Substitutions in a nanobody against a bacterial plasmid maintenance system killer protein

Target sequence: MTEECVVRFEFKKKKIEALYTEEKNAHKYPDVVVDNFFDIMSVIDAAENEQELYPLKGLRFEKLSGRRGKEGQSSLRLNNQWRLIVVIKKDAQGKYILIIDIEDYH

Starting nanobody: QLQLVESGGGLVQAGGSMRLSCAASRNIINFYIGWHRQAPGKQRELVAKIYKTRTRYADSVKGRFTISRDNTKNTVYLQMNSLKVEDTAVYYCAAYDFYVDEAYWGQGTQVTVSS

Structure prediction before any mutation:
């Protein structure tokens, strides 16, 4: 048996998907934000499930307040100002991480 | 609380190969490890990063450099092939621990590529 189970992730927006898969749209963000986005995506890609992300203090994985949090949205820290917005979703294959957007929280 | 020591640098002819090593003072399996370089008068730049089995490279080194790790030796490597004069720089090993949100840097090793 292969023990190489990893969490699934998908992208809600084509802009962010193209950044990850083709390195397009990078000019829309500060360089450090793009670098940190790829670092976080490597961590997500290597995780066996979403629960491995919660104890990683460097990610600052936090549920959003208010309506967005009630809808299941959480943020991961890209830097002091920018966040990666995600939702934990479930389908017939189980849980996966839906990558929503990169947002400026200034 | 984590020490990183680079080795393997030196003088090499253009077109040659060289392997750098980064020895860590303890287990690095859960660290994001990278090689950076700084040429005289330039800003330090990313060369390559590795997290578990995931790797990422700067465009300028893709296809020529390979980052790898040996967790049993707490060591990360940078295999540099087809070296160019513009690869001349001090190369630094860096490690980031997501669990405590801390970064660690080695003191660097000089790589000089002569034509």
């Amino acid at each position: 048996m292969t023990e190489e189970c990893v969490v699934r992730f998908e992208f809600k927006k084509k802009k962010i998907e193209a950044l990850y898969t083709e390195e397009k749209n990078a000019h829309k963000y500060p360089d450090v934000v793009v670098d940190n986005f790829f670092d976080i995506m490597s961590v997500i890609d290597a995780a066996e499930n979403e629960q491995e992300l919660y104890p990683l203090k460097g990610l600052r994985f936090e549920k959003l307040s208010g309506r967005r949090g009630k809808e299941g949205q959480s943020s991961l820290r890209l830097n002091n100002q920018w966040r990666l917005i995600v939702v934990i979703k479930k389908d017939a294959q189980g849980k996966y991480i839906l990558i929503i957007d990169i947002e400026d929280y200034h | 609380q984590l020490q990183l020591v680079e080795s393997g640098g030196g003088l090499v002819q253009a077109g040659g190969s060289m392997r750098l090593s980064c020895a860590a003072s303890r287990n690095i399996i859960n660290f994001y490890i990278g090689w950076h370089r700084q040429a005289p008068g330039k800003q330090r730049e990313l060369v390559a990063k590795i997290y578990k089995t995931r790797t990422r490279y700067a465009d300028s080194v893709k296809g020529r450099f390979t980052i790898s790790r040996d967790n049993t030796k707490n060591t990360v490597y940078l295999q540099m092939n087809s070296l160019k004069v513009e690869d001349t720089a001090v190369y630094y090993c860096a490690a980031y621990d997501f669990y405590v949100d801390e970064a660690y840097w080695g003191q660097g090793t000089q790589v000089t590529v002569s034509s």

The site on the target, the plasmid maintenance system killer protein, comprises an acidic helical stretch from Asp35 to Ala46 and a segment from Pro55 to Arg60. The nanobody's CDR1 and CDR2 face the former, and CDR3 mainly the latter. Numbering is sequential along each chain and follows no antibody scheme. All structures and changes in binding described here are computed, not measured.

Each design modifies the current lead, initially the starting nanobody.

1. Arginine in place of Tyr99 improves predicted affinity over the starting nanobody. This CDR3 residue keeps its contact with target Leu56, leaves Pro55 and gains a backbone hydrogen bond to Lys57, which may account for the gain. The substitution is carried forward.

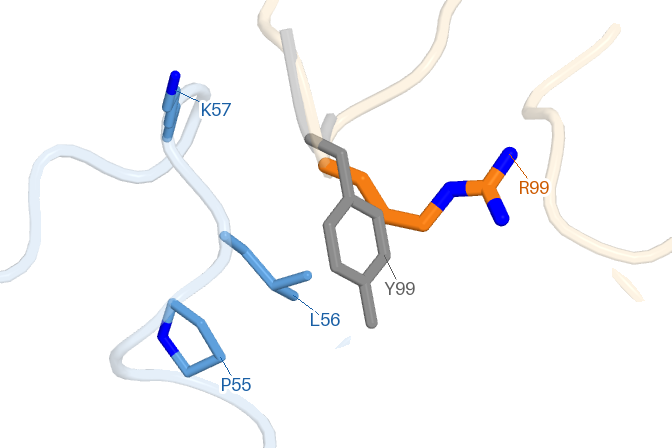
Arginine (orange) in place of Tyr99 (gray), with target Pro55, Leu56 and Lys57 (blue). In every panel, a dashed line is a polar contact in that particular model; the text goes by what most predictions agree on, which may be fewer bonds.

2. With valine in place of Arg56, modelled affinity is far lower than the current lead's. In CDR2, arginine forms a salt bridge to target Asp35 and rests against Phe38. Valine, short and uncharged, makes no lasting contact.

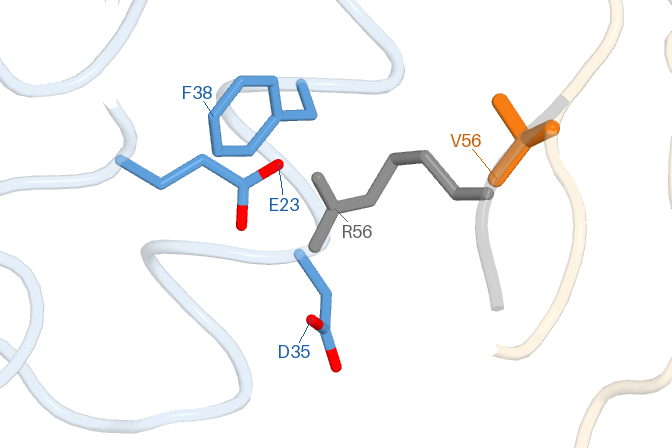
Valine in place of Arg56, with target Glu23, Asp35 and Phe38.

3. Consider isoleucine in place of Tyr51: expected affinity falls sharply. The CDR2 tyrosine covers target Ser42, Val43 and Ala46, whereas isoleucine meets Asp39 and Ser42. Binder Arg54 also loses its salt bridge to target Asp45, suggesting that the ring helps position its neighbours.

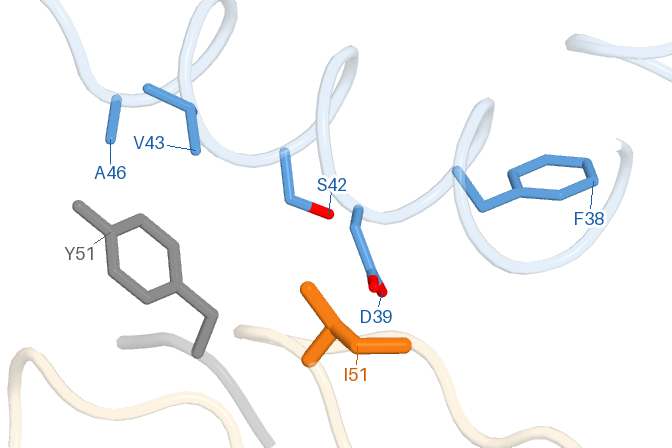
Isoleucine in place of Tyr51, with target Asp39, Ser42, Val43 and Ala46.

4. Lysine in place of Arg54 diminishes predicted affinity. This CDR2 position keeps its salt bridge to target Asp45 but loses a hydrogen bond to Tyr20 and contact with Ser42. Charge alone apparently cannot replace arginine's broad guanidinium group.

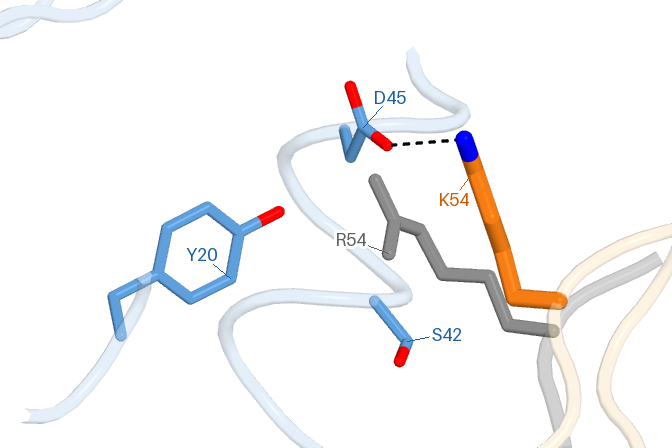
Lysine in place of Arg54, with target Tyr20, Ser42 and Asp45.

5. With lysine in place of Arg56, computed affinity is much lower. Lysine still lies against target Phe38 but pairs with Glu23 instead of Asp35, and binder Arg99 loses its backbone bond to target Lys57. The choice of acidic partner seems to matter.

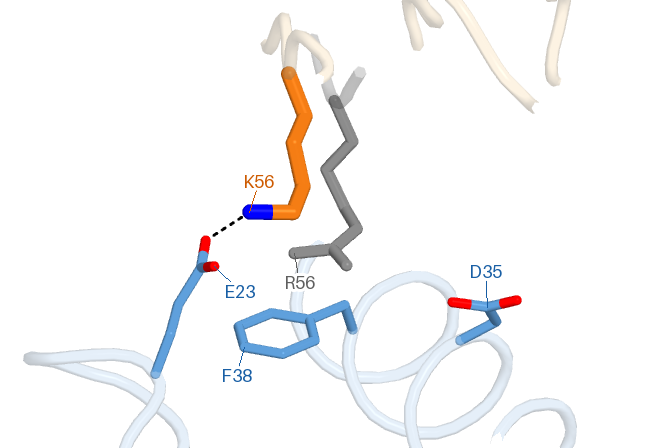
Lysine in place of Arg56, with target Glu23, Asp35 and Phe38.

6. Consider histidine in place of Asp101: predicted affinity drops steeply. The CDR3 aspartate sits against target Lys57 and Gly58 and forms a salt bridge with Arg60. Losing that charge is a plausible cause, but the variant cannot be placed reliably on the target.

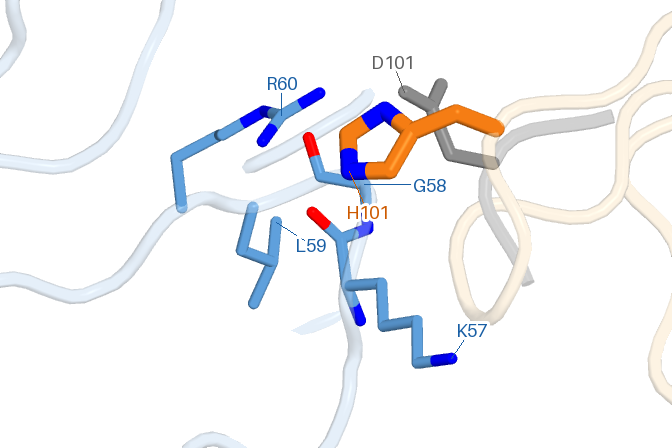
Histidine in place of Asp101, overlaid on the lead's pose, with target Lys57 to Arg60.

7. Proline in place of Arg54 weakens modelled binding. Proline only grazes target Ser42 and Asp45, and its side chain can supply neither the salt bridge to Asp45 nor the hydrogen bond to Tyr20.

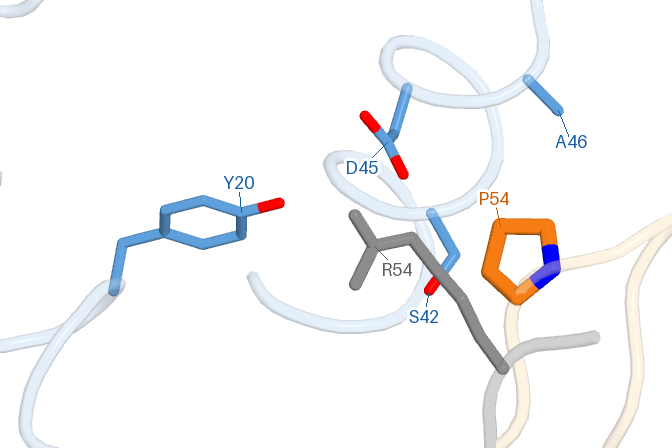
Proline in place of Arg54, with target Tyr20, Ser42, Asp45 and Ala46.

8. With alanine in place of Val100, expected affinity is about the same. Either residue merely brushes target Lys57, so this CDR3 side chain probably contributes little. Binder Arg99 loses contact with target Leu56 at no evident cost. The current lead stands.

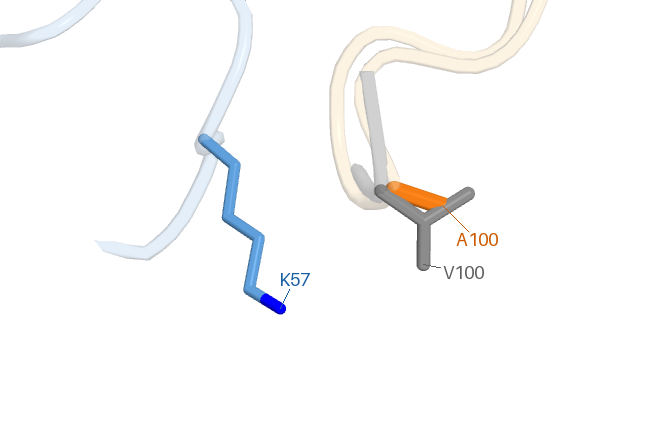
Alanine in place of Val100, with target Lys57.

9. Consider glutamine in place of Asp101: computed affinity is greatly lowered. The neutral amide keeps neither the salt bridge to target Arg60 nor the contacts with Lys57 and Gly58. The nanobody shifts, and a new salt bridge from its Lys52 to target Asp45 evidently fails to compensate.

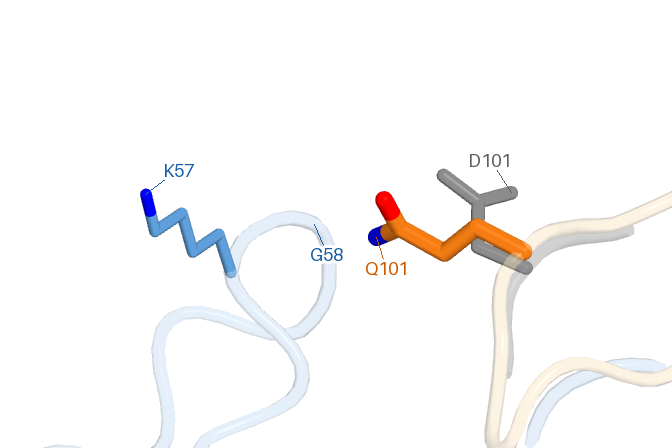
Glutamine in place of Asp101, with the lead overlaid on the new pose beside target Lys57 and Gly58.

10. Leucine in place of Tyr51 severely diminishes predicted affinity. Of tyrosine's target partners only Val43 remains, and binder Tyr32 and Arg54 both lose their packing against target Ser42. Hydrophobicity without the broad ring appears insufficient.

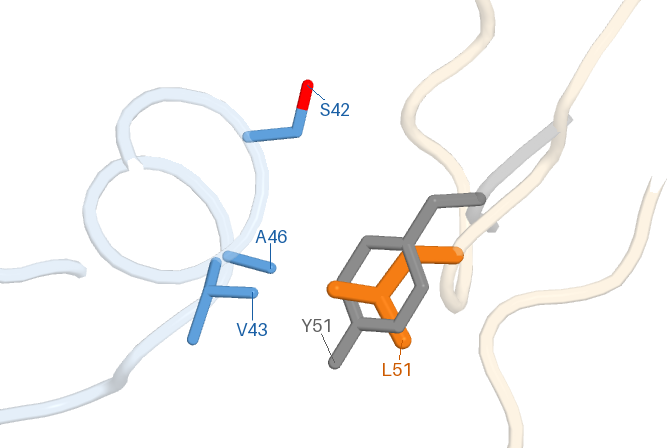
Leucine in place of Tyr51, with target Ser42, Val43 and Ala46.

11. With arginine in place of Asp101, modelled affinity is far lower. A positive charge replaces the partner of target Arg60, so repulsion is plausible, although there is no dependable structure to show it.

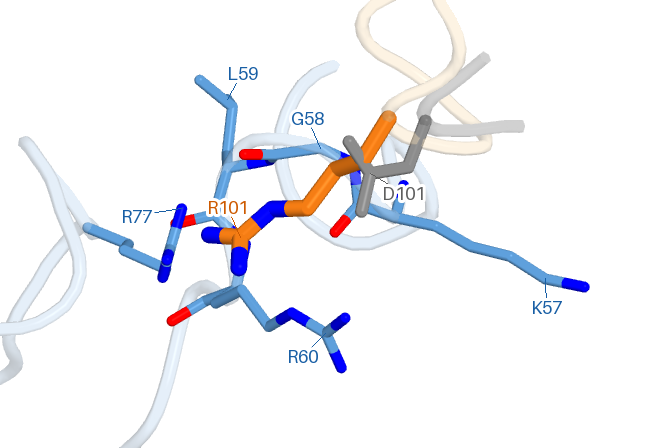
Arginine in place of Asp101, overlaid on the lead's pose, with target Lys57 to Arg60 and Arg77.

12. Consider leucine in place of Phe31: predicted affinity rises above the current lead's. Neither residue at this CDR1 position touches the target consistently, so the contacts do not explain the gain. Leu31 joins Arg99 in the lead.

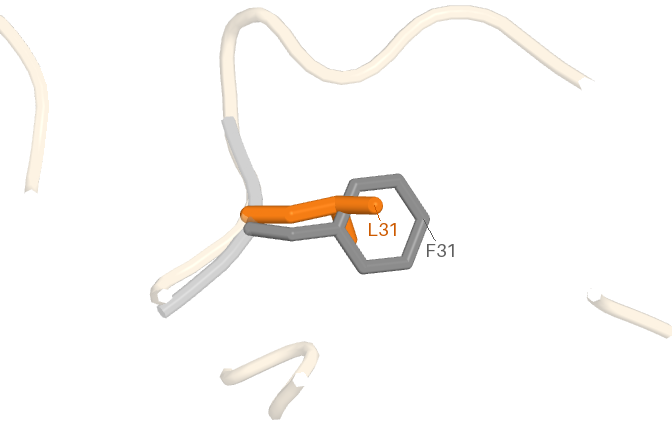
Leucine in place of Phe31, with no target residue near enough to draw.

13. Valine in place of Arg54 reduces expected affinity. In the current lead, arginine lies along target Ser42, Asp45 and Ala46, holding Asp45 by a salt bridge and a hydrogen bond to its backbone. Valine preserves the packing alone, which points to the polar bonds as the loss.

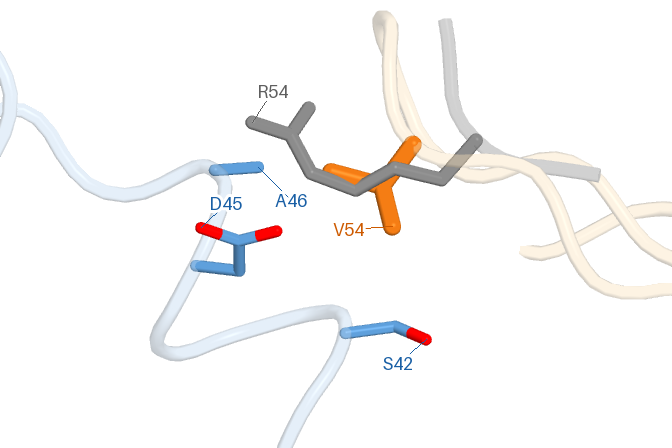
Valine in place of Arg54, with target Ser42, Asp45 and Ala46.

14. With lysine in place of Tyr51, computed binding is much weaker. The variant's placement is uncertain, but a flexible, charged chain is probably a poor match for the small, largely nonpolar patch of target Ser42, Val43 and Ala46.

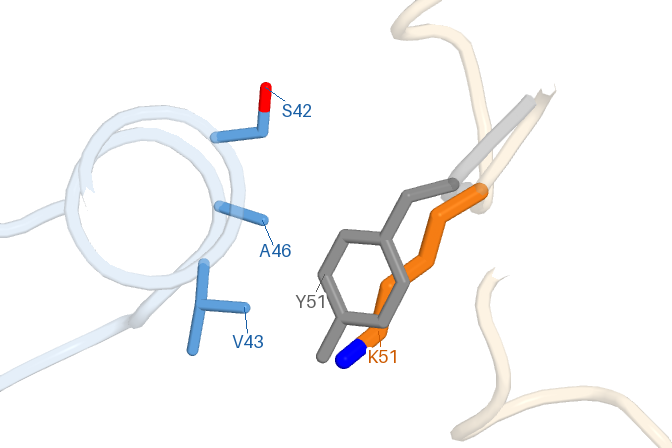
Lysine in place of Tyr51, overlaid on the lead's pose, with target Ser42, Val43 and Ala46.

15. Consider isoleucine in place of Arg54: predicted affinity is lowered. Like valine, it maintains contact with target Ser42, Asp45 and Ala46 but forms no polar bond to Asp45. Extra nonpolar bulk does not seem to make up the difference.

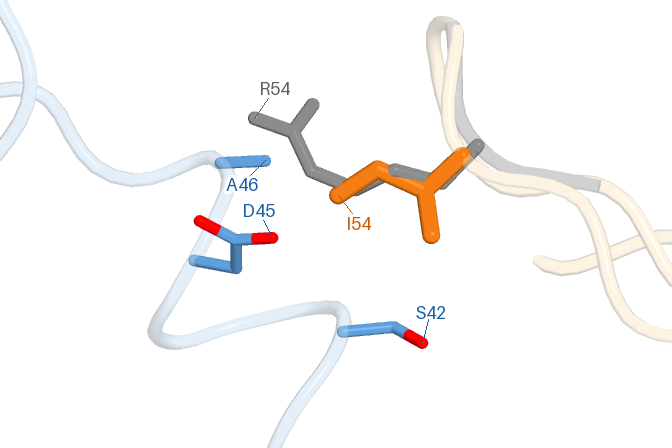
Isoleucine in place of Arg54, with target Ser42, Asp45 and Ala46.

16. Glutamine in place of Tyr51 greatly diminishes modelled affinity. It hydrogen-bonds to target Asp39 but leaves Ser42, Val43 and Ala46, while binder Arg54 loses its bond to the backbone of target Asp45. The new polar contact appears a poor exchange for the ring's coverage.

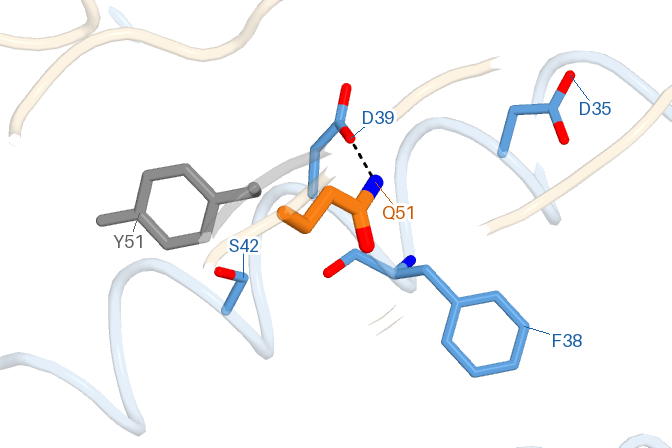
Glutamine in place of Tyr51, with the lead overlaid on the new pose beside target Asp35, Phe38, Asp39 and Ser42.

17. With asparagine in place of Tyr96, expected affinity is far lower. Tyrosine only skims target Gly58, and losing so light a contact hardly explains the drop. Binder Phe98 also parts from target Ile40, so the ring may support the shape of CDR3.

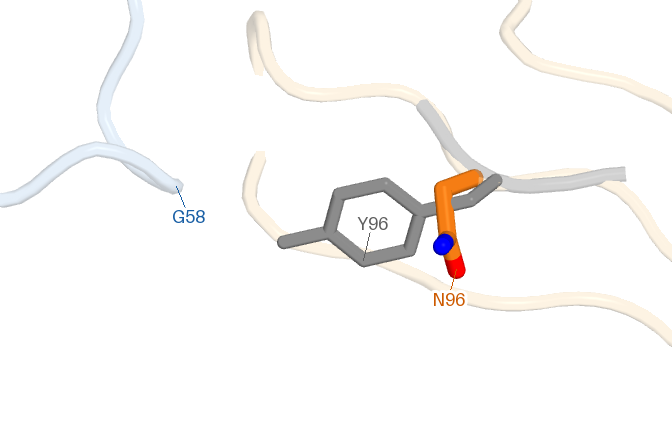
Asparagine in place of Tyr96, with target Gly58.

18. Consider isoleucine in place of Tyr32: predicted affinity is raised. This CDR1 residue stays against target Asp39 but gives up its packing and hydrogen bond with Ser42, so the contacts leave the improvement unexplained. Ile32 is carried forward.

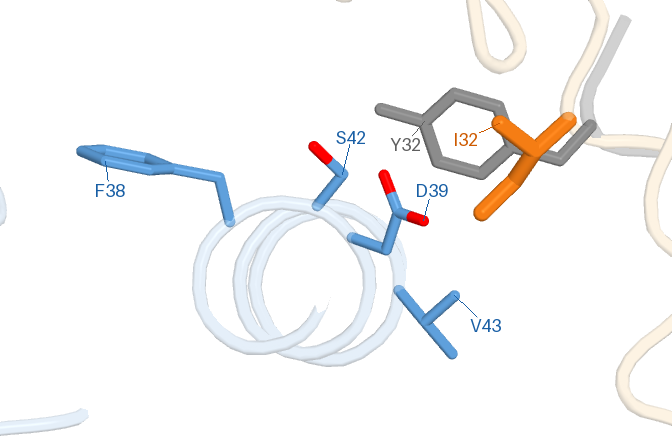
Isoleucine in place of Tyr32, with target Phe38, Asp39, Ser42 and Val43.

19. Aspartate in place of Arg56 sharply diminishes computed affinity. In the current lead, arginine forms salt bridges with target Asp35 and Asp39, bonds to the Asp35 backbone and leans on Phe38. Aspartate loses all of these and sits near target Glu23, which probably repels it.

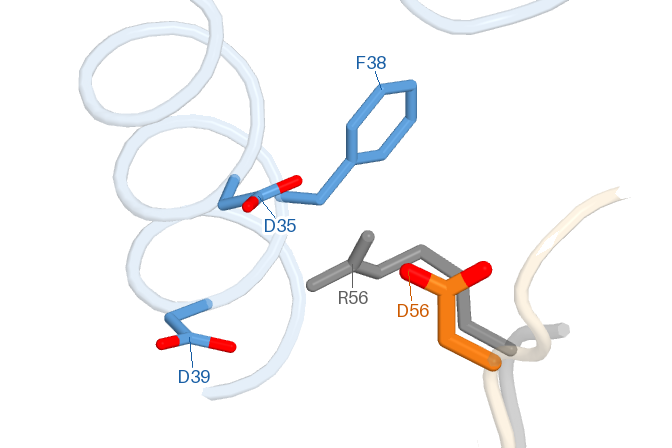
Aspartate in place of Arg56, with target Asp35, Phe38 and Asp39.

The best design of the series combines Leu31, Ile32 and Arg99. Its interface is modelled with confidence, and it is predicted to bind far better than the starting nanobody.

Final sequence: QLQLVESGGGLVQAGGSMRLSCAASRNIINLIIGWHRQAPGKQRELVAKIYKTRTRYADSVKGRFTISRDNTKNTVYLQMNSLKVEDTAVYYCAAYDFRVDEAYWGQGTQVTVSS

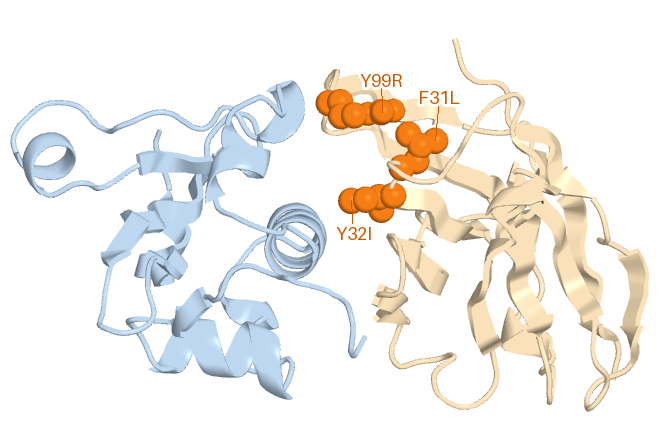
The final complex, with the target pale blue, the nanobody pale orange and the substituted side chains as orange spheres.

Against this target, the predictions favor a binder that meets the acidic helix with positive charge and an aromatic ring. Arginine is preferred at position 56, facing target Asp35 and Asp39, and at position 54, facing Asp45. Even lysine falls short at both, and changes cost more at 56. Tyrosine at 51, covering target Ser42, Val43 and Ala46, far outranks the aliphatic, polar and charged alternatives tried. In CDR3, the predictions favor aspartate at 101, opposite target Arg60, along with tyrosine at 96 and arginine at 99. Binder Lys49 adds salt bridges and Phe98 lies on a largely hydrophobic patch, though neither is varied here.

Aliphatic side chains are preferred to the original aromatics at 31 and 32, and position 100 tolerates alanine. The changes to avoid, by these predictions, are replacing the arginines at 54 and 56, removing the rings at 51 and 96, and neutralizing or reversing the charge at 101.